A phenylalanine on a target helix, with the antibody's loops gathered around it, is the landmark of this site. The target is a putative restriction endonuclease domain-containing protein from a candidate division KSB1 bacterium, possibly just one domain of it, and the binder is an antibody Fv. Nothing here was measured: all structures and effects on binding come from a model.

Target: MAPDLAIEILSPSASFDKVMEKVEEYLPAGVKIVWLIISSTREVLACKPEGKHSVRDVLTAPELLPGFALPVQDIFAGVEAAPVSQ

Starting design: VH: EVQLVESGGGLVKPGGSLKLSCAASGFTISDYHMSWVRQSPEKRLEWVATIGKRTSFKYYPDSVKGRFTISRDNAKNTLYLQMSSLRSDDTAIYYCTRNKLSSTAFDYWGQGTILTVSS VL: DIVVTQSPKFMSTSAGDRVSITCKARQDIYDSLNWYQQKPGQSPKLLIYRASTRHTGVPDRFTGSGSGTDFTLTISSVQSEDVADYFCQQSDTLPLTFGAGTKLELK

Computed backbone of the complex, before any changes:
Amino acid sequence: MAPDLAIEILSPSASFDKVMEKVEEYLPAGVKIVWLIISSTREVLACKPEGKHSVRDVLTAPELLPGFALPVQDIFAGVEAAPVSQ
Amino acid sequence: EVQLVESGGGLVKPGGSLKLSCAASGFTISDYHMSWVRQSPEKRLEWVATIGKRTSFKYYPDSVKGRFTISRDNAKNTLYLQMSSLRSDDTAIYYCTRNKLSSTAFDYWGQGTILTVSS
Amino acid sequence: DIVVTQSPKFMSTSAGDRVSITCKARQDIYDSLNWYQQKPGQSPKLLIYRASTRHTGVPDRFTGSGSGTDFTLTISSVQSEDVADYFCQQSDTLPLTFGAGTKLELK
Repeated sequence: MAPDLAIEILSPSASFDKVMEKVEEYLPAGVKIVWLIISSTREVLACKPEGKHSVRDVLTAPELLPGFALPVQDIFAGVEAAPVSQ
Repeated sequence: EVQLVESGGGLVKPGGSLKLSCAASGFTISDYHMSWVRQSPEKRLEWVATIGKRTSFKYYPDSVKGRFTISRDNAKNTLYLQMSSLRSDDTAIYYCTRNKLSSTAFDYWGQGTILTVSS
Repeated sequence: DIVVTQSPKFMSTSAGDRVSITCKARQDIYDSLNWYQQKPGQSPKLLIYRASTRHTGVPDRFTGSGSGTDFTLTISSVQSEDVADYFCQQSDTLPLTFGAGTKLELK
């Protein structure tokens, strides 16, 4: 039985291989929404069967969690962003 | 035997459009992530696009995002790359590639089709 | 973008020699590094994936090693058919990026 929402917190070590693996595993299995928490870019990749988009401001899921709103910066509070190349 | 055969390359003026095709045989295209990789005249390799095997999610570098579209027709076992707003630095050999099942490495490559963008 | 830097750019060697090509990433990419061979007039082919795993059909004289930022492709006894360009490629972070290549020639 697939959950309605899957949340994957990707460590800085997680590769693109892992992103592809999780998306291609969860959505075809019937998960309705996948949130990939990406520490290196400080974003959430929100994936549904119809498409994906990057969330950098406020994370919502009104179809599953009415009224839920989480500022993305709060997800990463106390976590430093990946070093910016100079 | 796995084969990838690209076609549709040619000479195009800047700002023009072109669609590349890649006929796959020896495997079912919908079982694999599929990609396009190009090689410049200076022999530099650049990843151009990937399409997910089940979701058909599309991934691109910023250099082509908004101008190129990867797609596939599973019934024809064929991968496509629609290119628009072409620039001289898009001149390259374009390879159709298959991604390995256990990684995103490119385990099979076609022979390539040549795109030249010149005024 | 994660830059991967190959060295040397050119290598001239004799048949039977042991050679090494290095690939350095600007940041930790763990084991997400692949190696490709492109013989003259041909398309690239996969040699090594995940830093050290040999792709099917690749001779065991080709060995990949390293992790983190420093990676090496070693050919233990160069054969005439190994004359080619060699490319590393990282798959840790989009965009997927390639090194500039190493051209291997025989003397």

Numbering runs sequentially along each chain rather than following an antibody scheme. Binder residues carry VH or VL, and all others are the target's. Each trial makes one swap in the reference, the best design so far, and is compared with it.

## Trial 1: VH H33Q

Q: VH H33, in CDR-H1, rests against target M20 and E24. What happens with glutamine there?

A: Predicted affinity falls, and the reference stays. The model cannot place the variant with confidence. Glutamine can still form hydrogen bonds, so the loss may lie in histidine's flat ring.

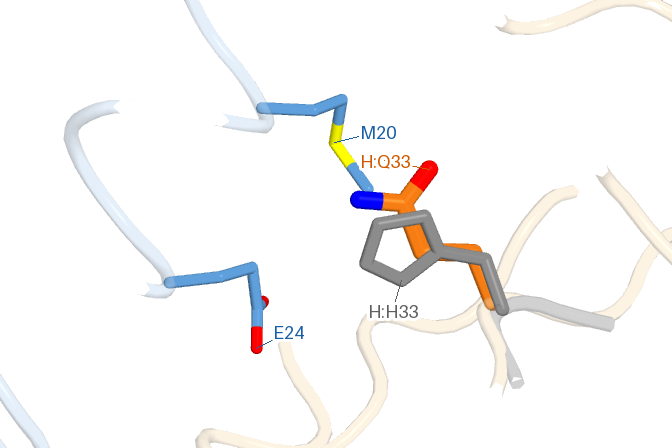
VH H33Q, laid onto the earlier design's pose beside M20 and E24, with the old side chain gray, the new one orange and target residues blue. The close-ups each come from a single predicted structure, whose polar contacts are dashed; the text goes by what most predictions agree on, which may be fewer bonds.

## Trial 2: VL L94P

Q: VL L94, in CDR-L3, lies against target F16. How does proline compare?

A: Predicted binding is stronger, and this becomes the reference. Proline keeps the F16 contact. Its ring offers a nonpolar face and restricts the backbone, which may steady the loop.

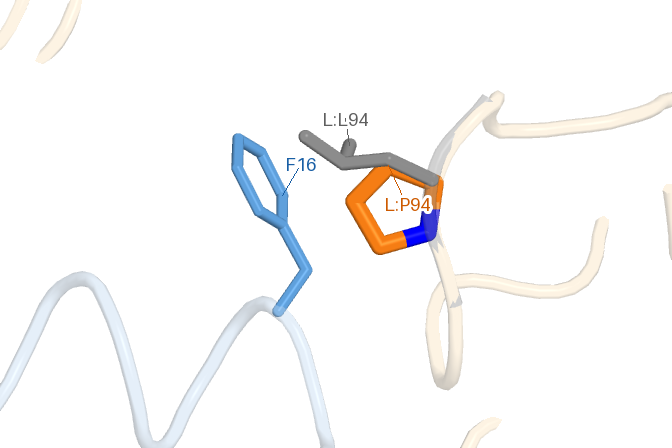
VL L94P with target F16.

## Trial 3: VH H33K

Q: What if VH H33, next to target M20 and the acidic E24, becomes lysine?

A: The variant is much less likely to bind, by the model, and is dropped. No reliable pose emerges. With glutamine also losing, histidine's compact shape probably matters more than polarity or charge.

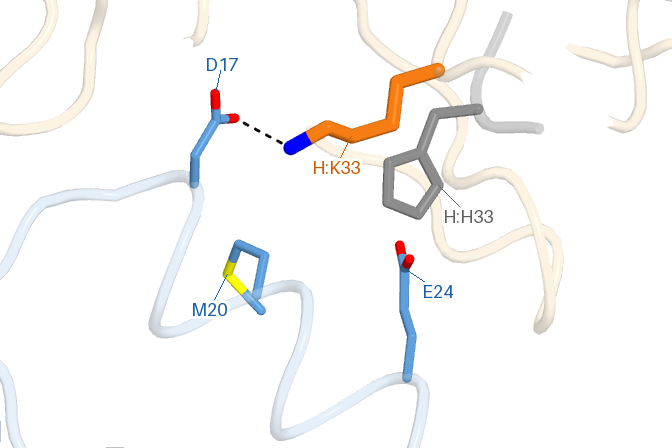
VH H33K with target D17, M20 and E24.

## Trial 4: VH T55I

Q: VH T55, in CDR-H2, touches target V23, E24 and L27, and hydrogen-bonds to E24 through both backbone and side chain. What does isoleucine do?

A: Predicted affinity falls sharply, so threonine stays. The pose is uncertain, but isoleucine lacks the hydroxyl and would likely leave the E24 carboxylate facing a bulkier, greasy group.

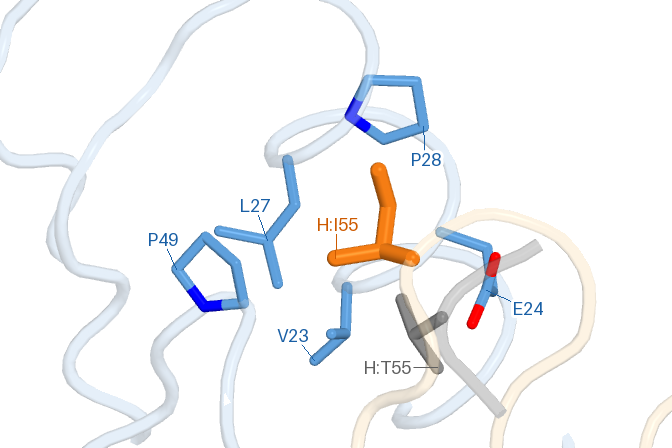
VH T55I with target V23, E24, L27, P28 and P49.

## Trial 5: VL L96V

Q: VL L96, in CDR-L3, also presses on target F16. What follows from shortening it to valine?

A: The swap is computed to be strongly unfavorable and is discarded. The model settles on no clear arrangement. Valine may be too short to reach the ring, leaving a gap.

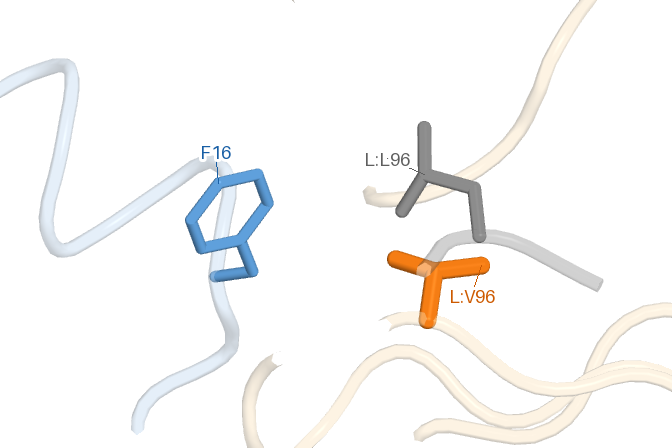
VL L96V with target F16.

## Trial 6: VH F57W

Q: VH F57, in CDR-H2, sits against target V23, L27, C47, G51 and K52. How does tryptophan fare?

A: Predicted binding is weaker, and the reference holds. Without a trustworthy pose the cause is a guess, but the larger double ring may not fit between the target's helix and strands.

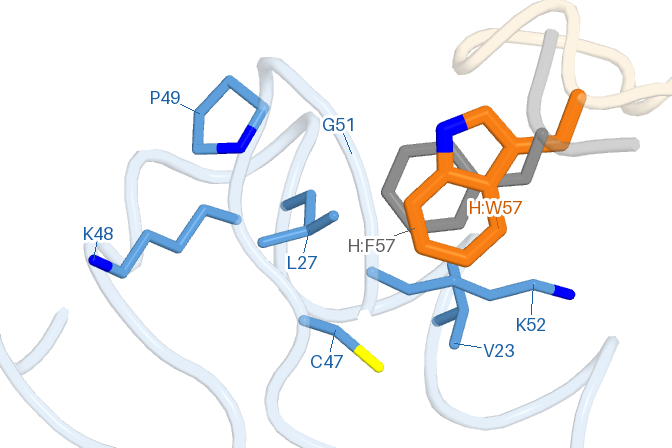
VH F57W with target V23, L27, C47, K48, P49, G51 and K52.

## Trial 7: VL S91D

Q: In the reference, VL S91 of CDR-L3 only grazes target S15, F16 and D17. What does aspartate change?

A: Predicted affinity rises, and the swap is carried forward. The aspartate itself just brushes S15 and F16. Nearby, VL R50 gains a salt bridge to D17, while VH T104 loses its hydrogen bonds to that residue. The benefit may be indirect, perhaps through positioning the arginine.

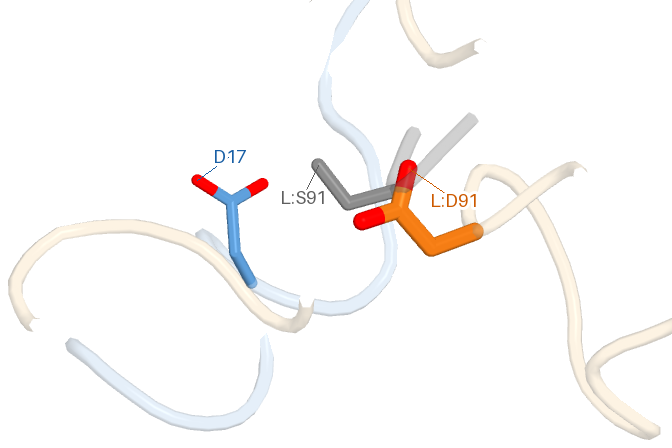
VL S91D with target D17.

## Trial 8: VL S32H

Q: VL S32, in CDR-L1, makes glancing contact with target S15. What about histidine?

A: Predicted binding is far weaker, so serine remains. Histidine does hydrogen-bond to the S13 backbone and lean on S15. Across the interface, however, VH F57 trades L27 and C47 for F16 and M20, and VH T55 stops packing against E24. The added bulk seems to push the antibody into a poorer fit.

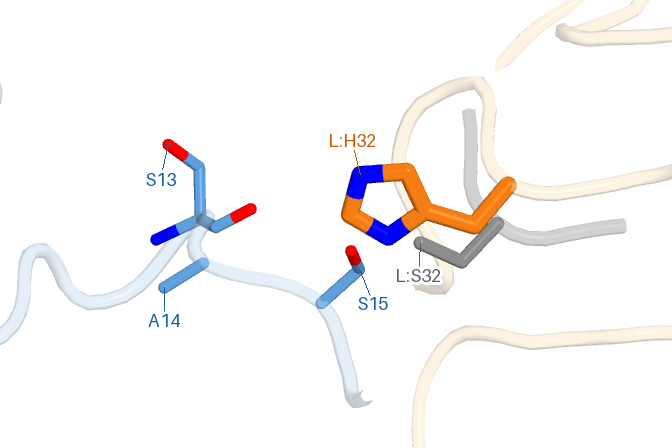
VL S32H with target S13, A14 and S15.

## Trial 9: VH L101G

Q: VH L101, in CDR-H3, has no lasting contact with the target. What if it becomes glycine?

A: Predicted affinity is about the same, and the reference is kept. Glycine skims D17, while VH T104 loses its packing on F16 and D17 and the VL R50 salt bridge disappears. These contacts may contribute little.

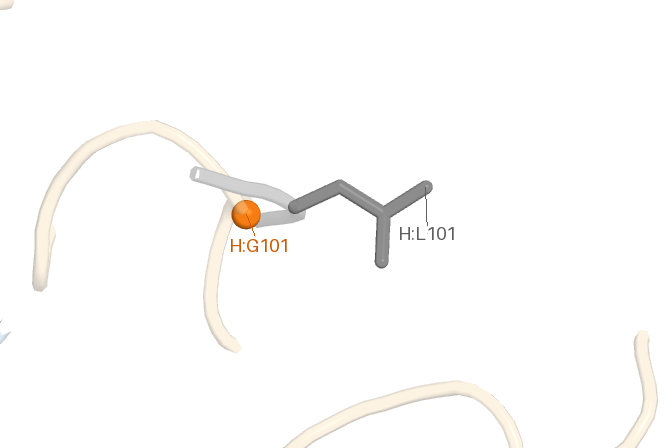
VH L101G, with no target residue close enough to draw.

## Trial 10: VH F57M

Q: VH F57 still touches target V23, L27, C47, G51 and K52. How does methionine do?

A: This variant is more likely to bind, by the model, and takes over as the reference. Methionine keeps V23, G51 and K52 but lets go of L27 and C47. Elsewhere, the VH S103 backbone gains a hydrogen bond to D17, and the VL R50 salt bridge is lost. Given the tryptophan result, a slim, flexible chain probably fits here better than a rigid ring.

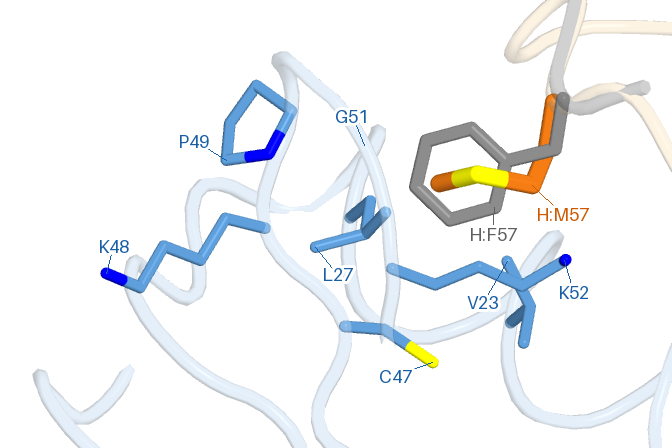
VH F57M with target V23, L27, C47, K48, P49, G51 and K52.

## Trial 11: VH G52S

Q: VH G52, in CDR-H2, lightly touches target M20 and E24. What does serine bring?

A: The swap is computed to be unfavorable, and glycine stays. Serine hydrogen-bonds to E24, but VH T50 loses M20, and VH T55 and VH M57 lose V23. Even a small side chain may prop the loop away from the helix.

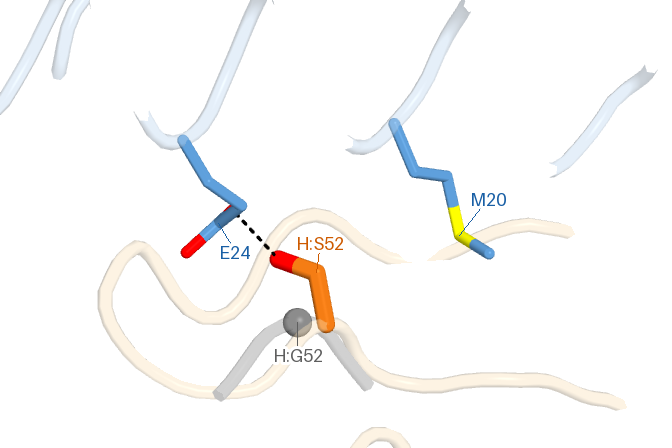
VH G52S with target M20 and E24.

## Trial 12: VL D92K

Q: VL D92, in CDR-L3, shares a backbone-to-backbone hydrogen bond with target F16. What does reversing the charge with lysine do?

A: Predicted affinity rises, making this the new reference. Lysine keeps that bond, lies along S13 and A14, and hydrogen-bonds to the backbone of P12 and A14. VL R26 also gains a backbone bond with S85. The long side chain's amine likely suits the loop's carbonyl oxygens, which aspartate cannot donate to.

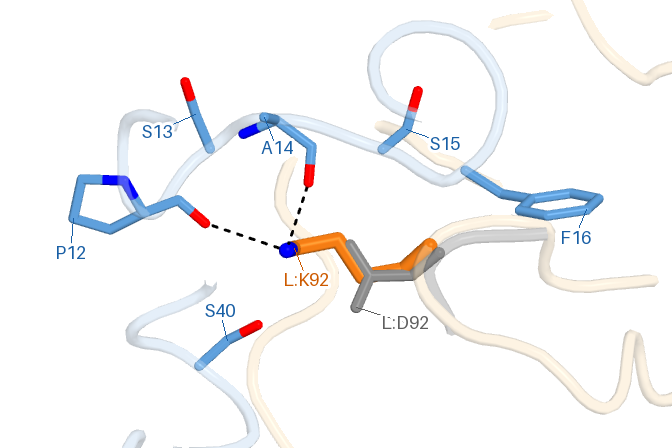
VL D92K with target P12, S13, A14, S15, F16 and S40.

## Trial 13: VH S103V

Q: VH S103, in CDR-H3, makes only faint contact with target D17. How does valine compare?

A: Predicted binding is essentially unchanged, and the swap is not adopted. Valine is just as marginal at D17. VL K92 gains a hydrogen bond to S40, while the contacts of VH T50 with M20, VH T104 with D17 and VL R26 with S85 lapse. This side chain probably matters little.

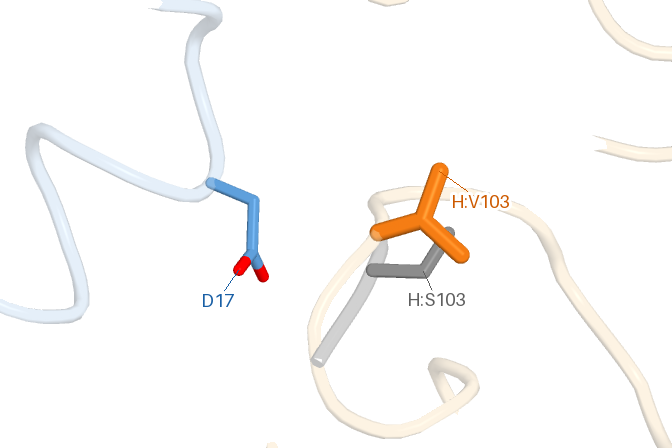
VH S103V with target D17.

## Trial 14: VH Y59T

Q: VH Y59, in CDR-H2, spans target F16, M20 and K52. What happens with threonine?

A: Predicted affinity falls steeply, so tyrosine is retained. Threonine still meets F16 and K52 but misses M20. VH T50 also loses M20, and VH K58 loses its backbone bond to K52, though VH K53 gains one to E24. The broad ring seems needed to cover this patch.

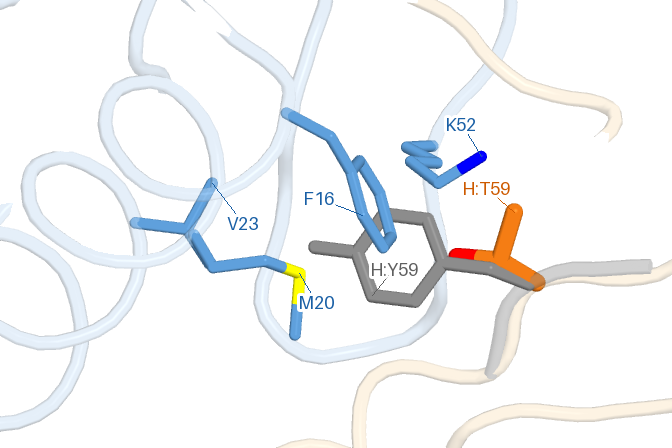
VH Y59T with target F16, M20, V23 and K52.

## Trial 15: VH L101G

Q: VH L101 still has no steady target contact. What does glycine do now that the reference carries VH F57M and VL D92K?

A: The computed effect is again neutral, and the reference stands. Glycine makes no steady contact either. The same VH T50, VH T104 and VL R26 contacts lapse as in trial 13, suggesting that they are peripheral.

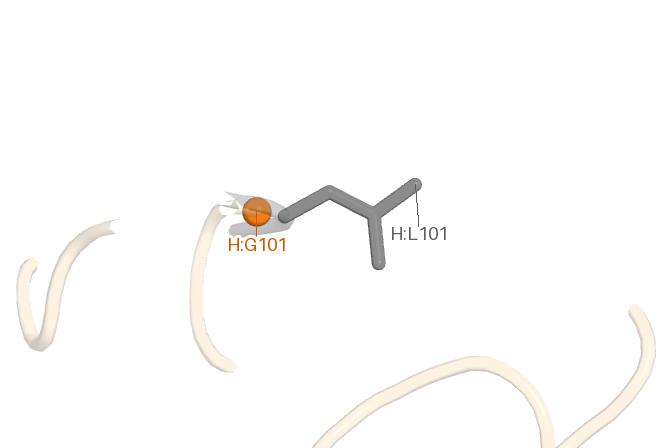
VH L101G, with no target residue near enough to show.

## The resulting design

The best design combines VL L94P, VL S91D, VH F57M and VL D92K. Its predicted binding is far stronger than that of the start, and its interface is modelled with confidence.

Final design: VH: EVQLVESGGGLVKPGGSLKLSCAASGFTISDYHMSWVRQSPEKRLEWVATIGKRTSMKYYPDSVKGRFTISRDNAKNTLYLQMSSLRSDDTAIYYCTRNKLSSTAFDYWGQGTILTVSS VL: DIVVTQSPKFMSTSAGDRVSITCKARQDIYDSLNWYQQKPGQSPKLLIYRASTRHTGVPDRFTGSGSGTDFTLTISSVQSEDVADYFCQQDKTPPLTFGAGTKLELK

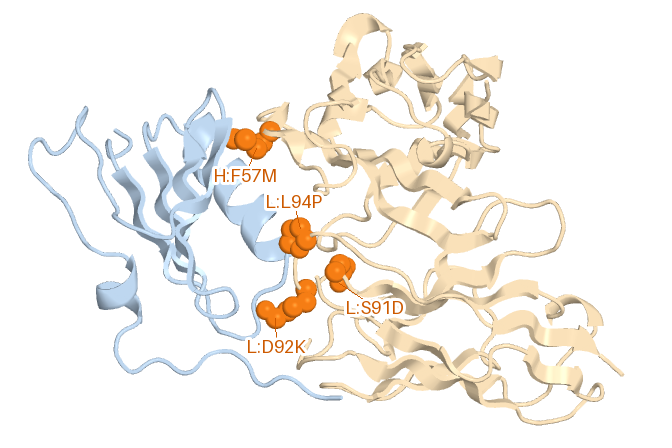
The whole final complex, with the target pale blue, the binder pale orange and side chains that differ from the start as orange spheres.

## What this target wants

The predictions favor a snug enclosure of target F16: proline at VL 94, leucine at VL 96 and tyrosine at VH 59, which also reaches M20 and K52. The backbones of VL 91 and VL 92 hydrogen-bond to F16. Aspartate is preferred at VL 91, for unclear reasons, and lysine at VL 92, where it meets the backbone of the P12 to A14 loop.

Around M20 and E24, the model favors histidine at VH 33, threonine's hydroxyl at VH 55 and glycine at VH 52. Flexible methionine at VH 57 suits the surface formed by V23, G51 and K52. VH 101 and VH 103 tolerate the swaps tried.

The predictions argue against adding bulk at VL 32, VH 52 or VH 57, shortening the side chains around F16, or replacing the hydroxyl beside E24 with a nonpolar group. A new hydrogen bond appears not to pay when it costs packing elsewhere.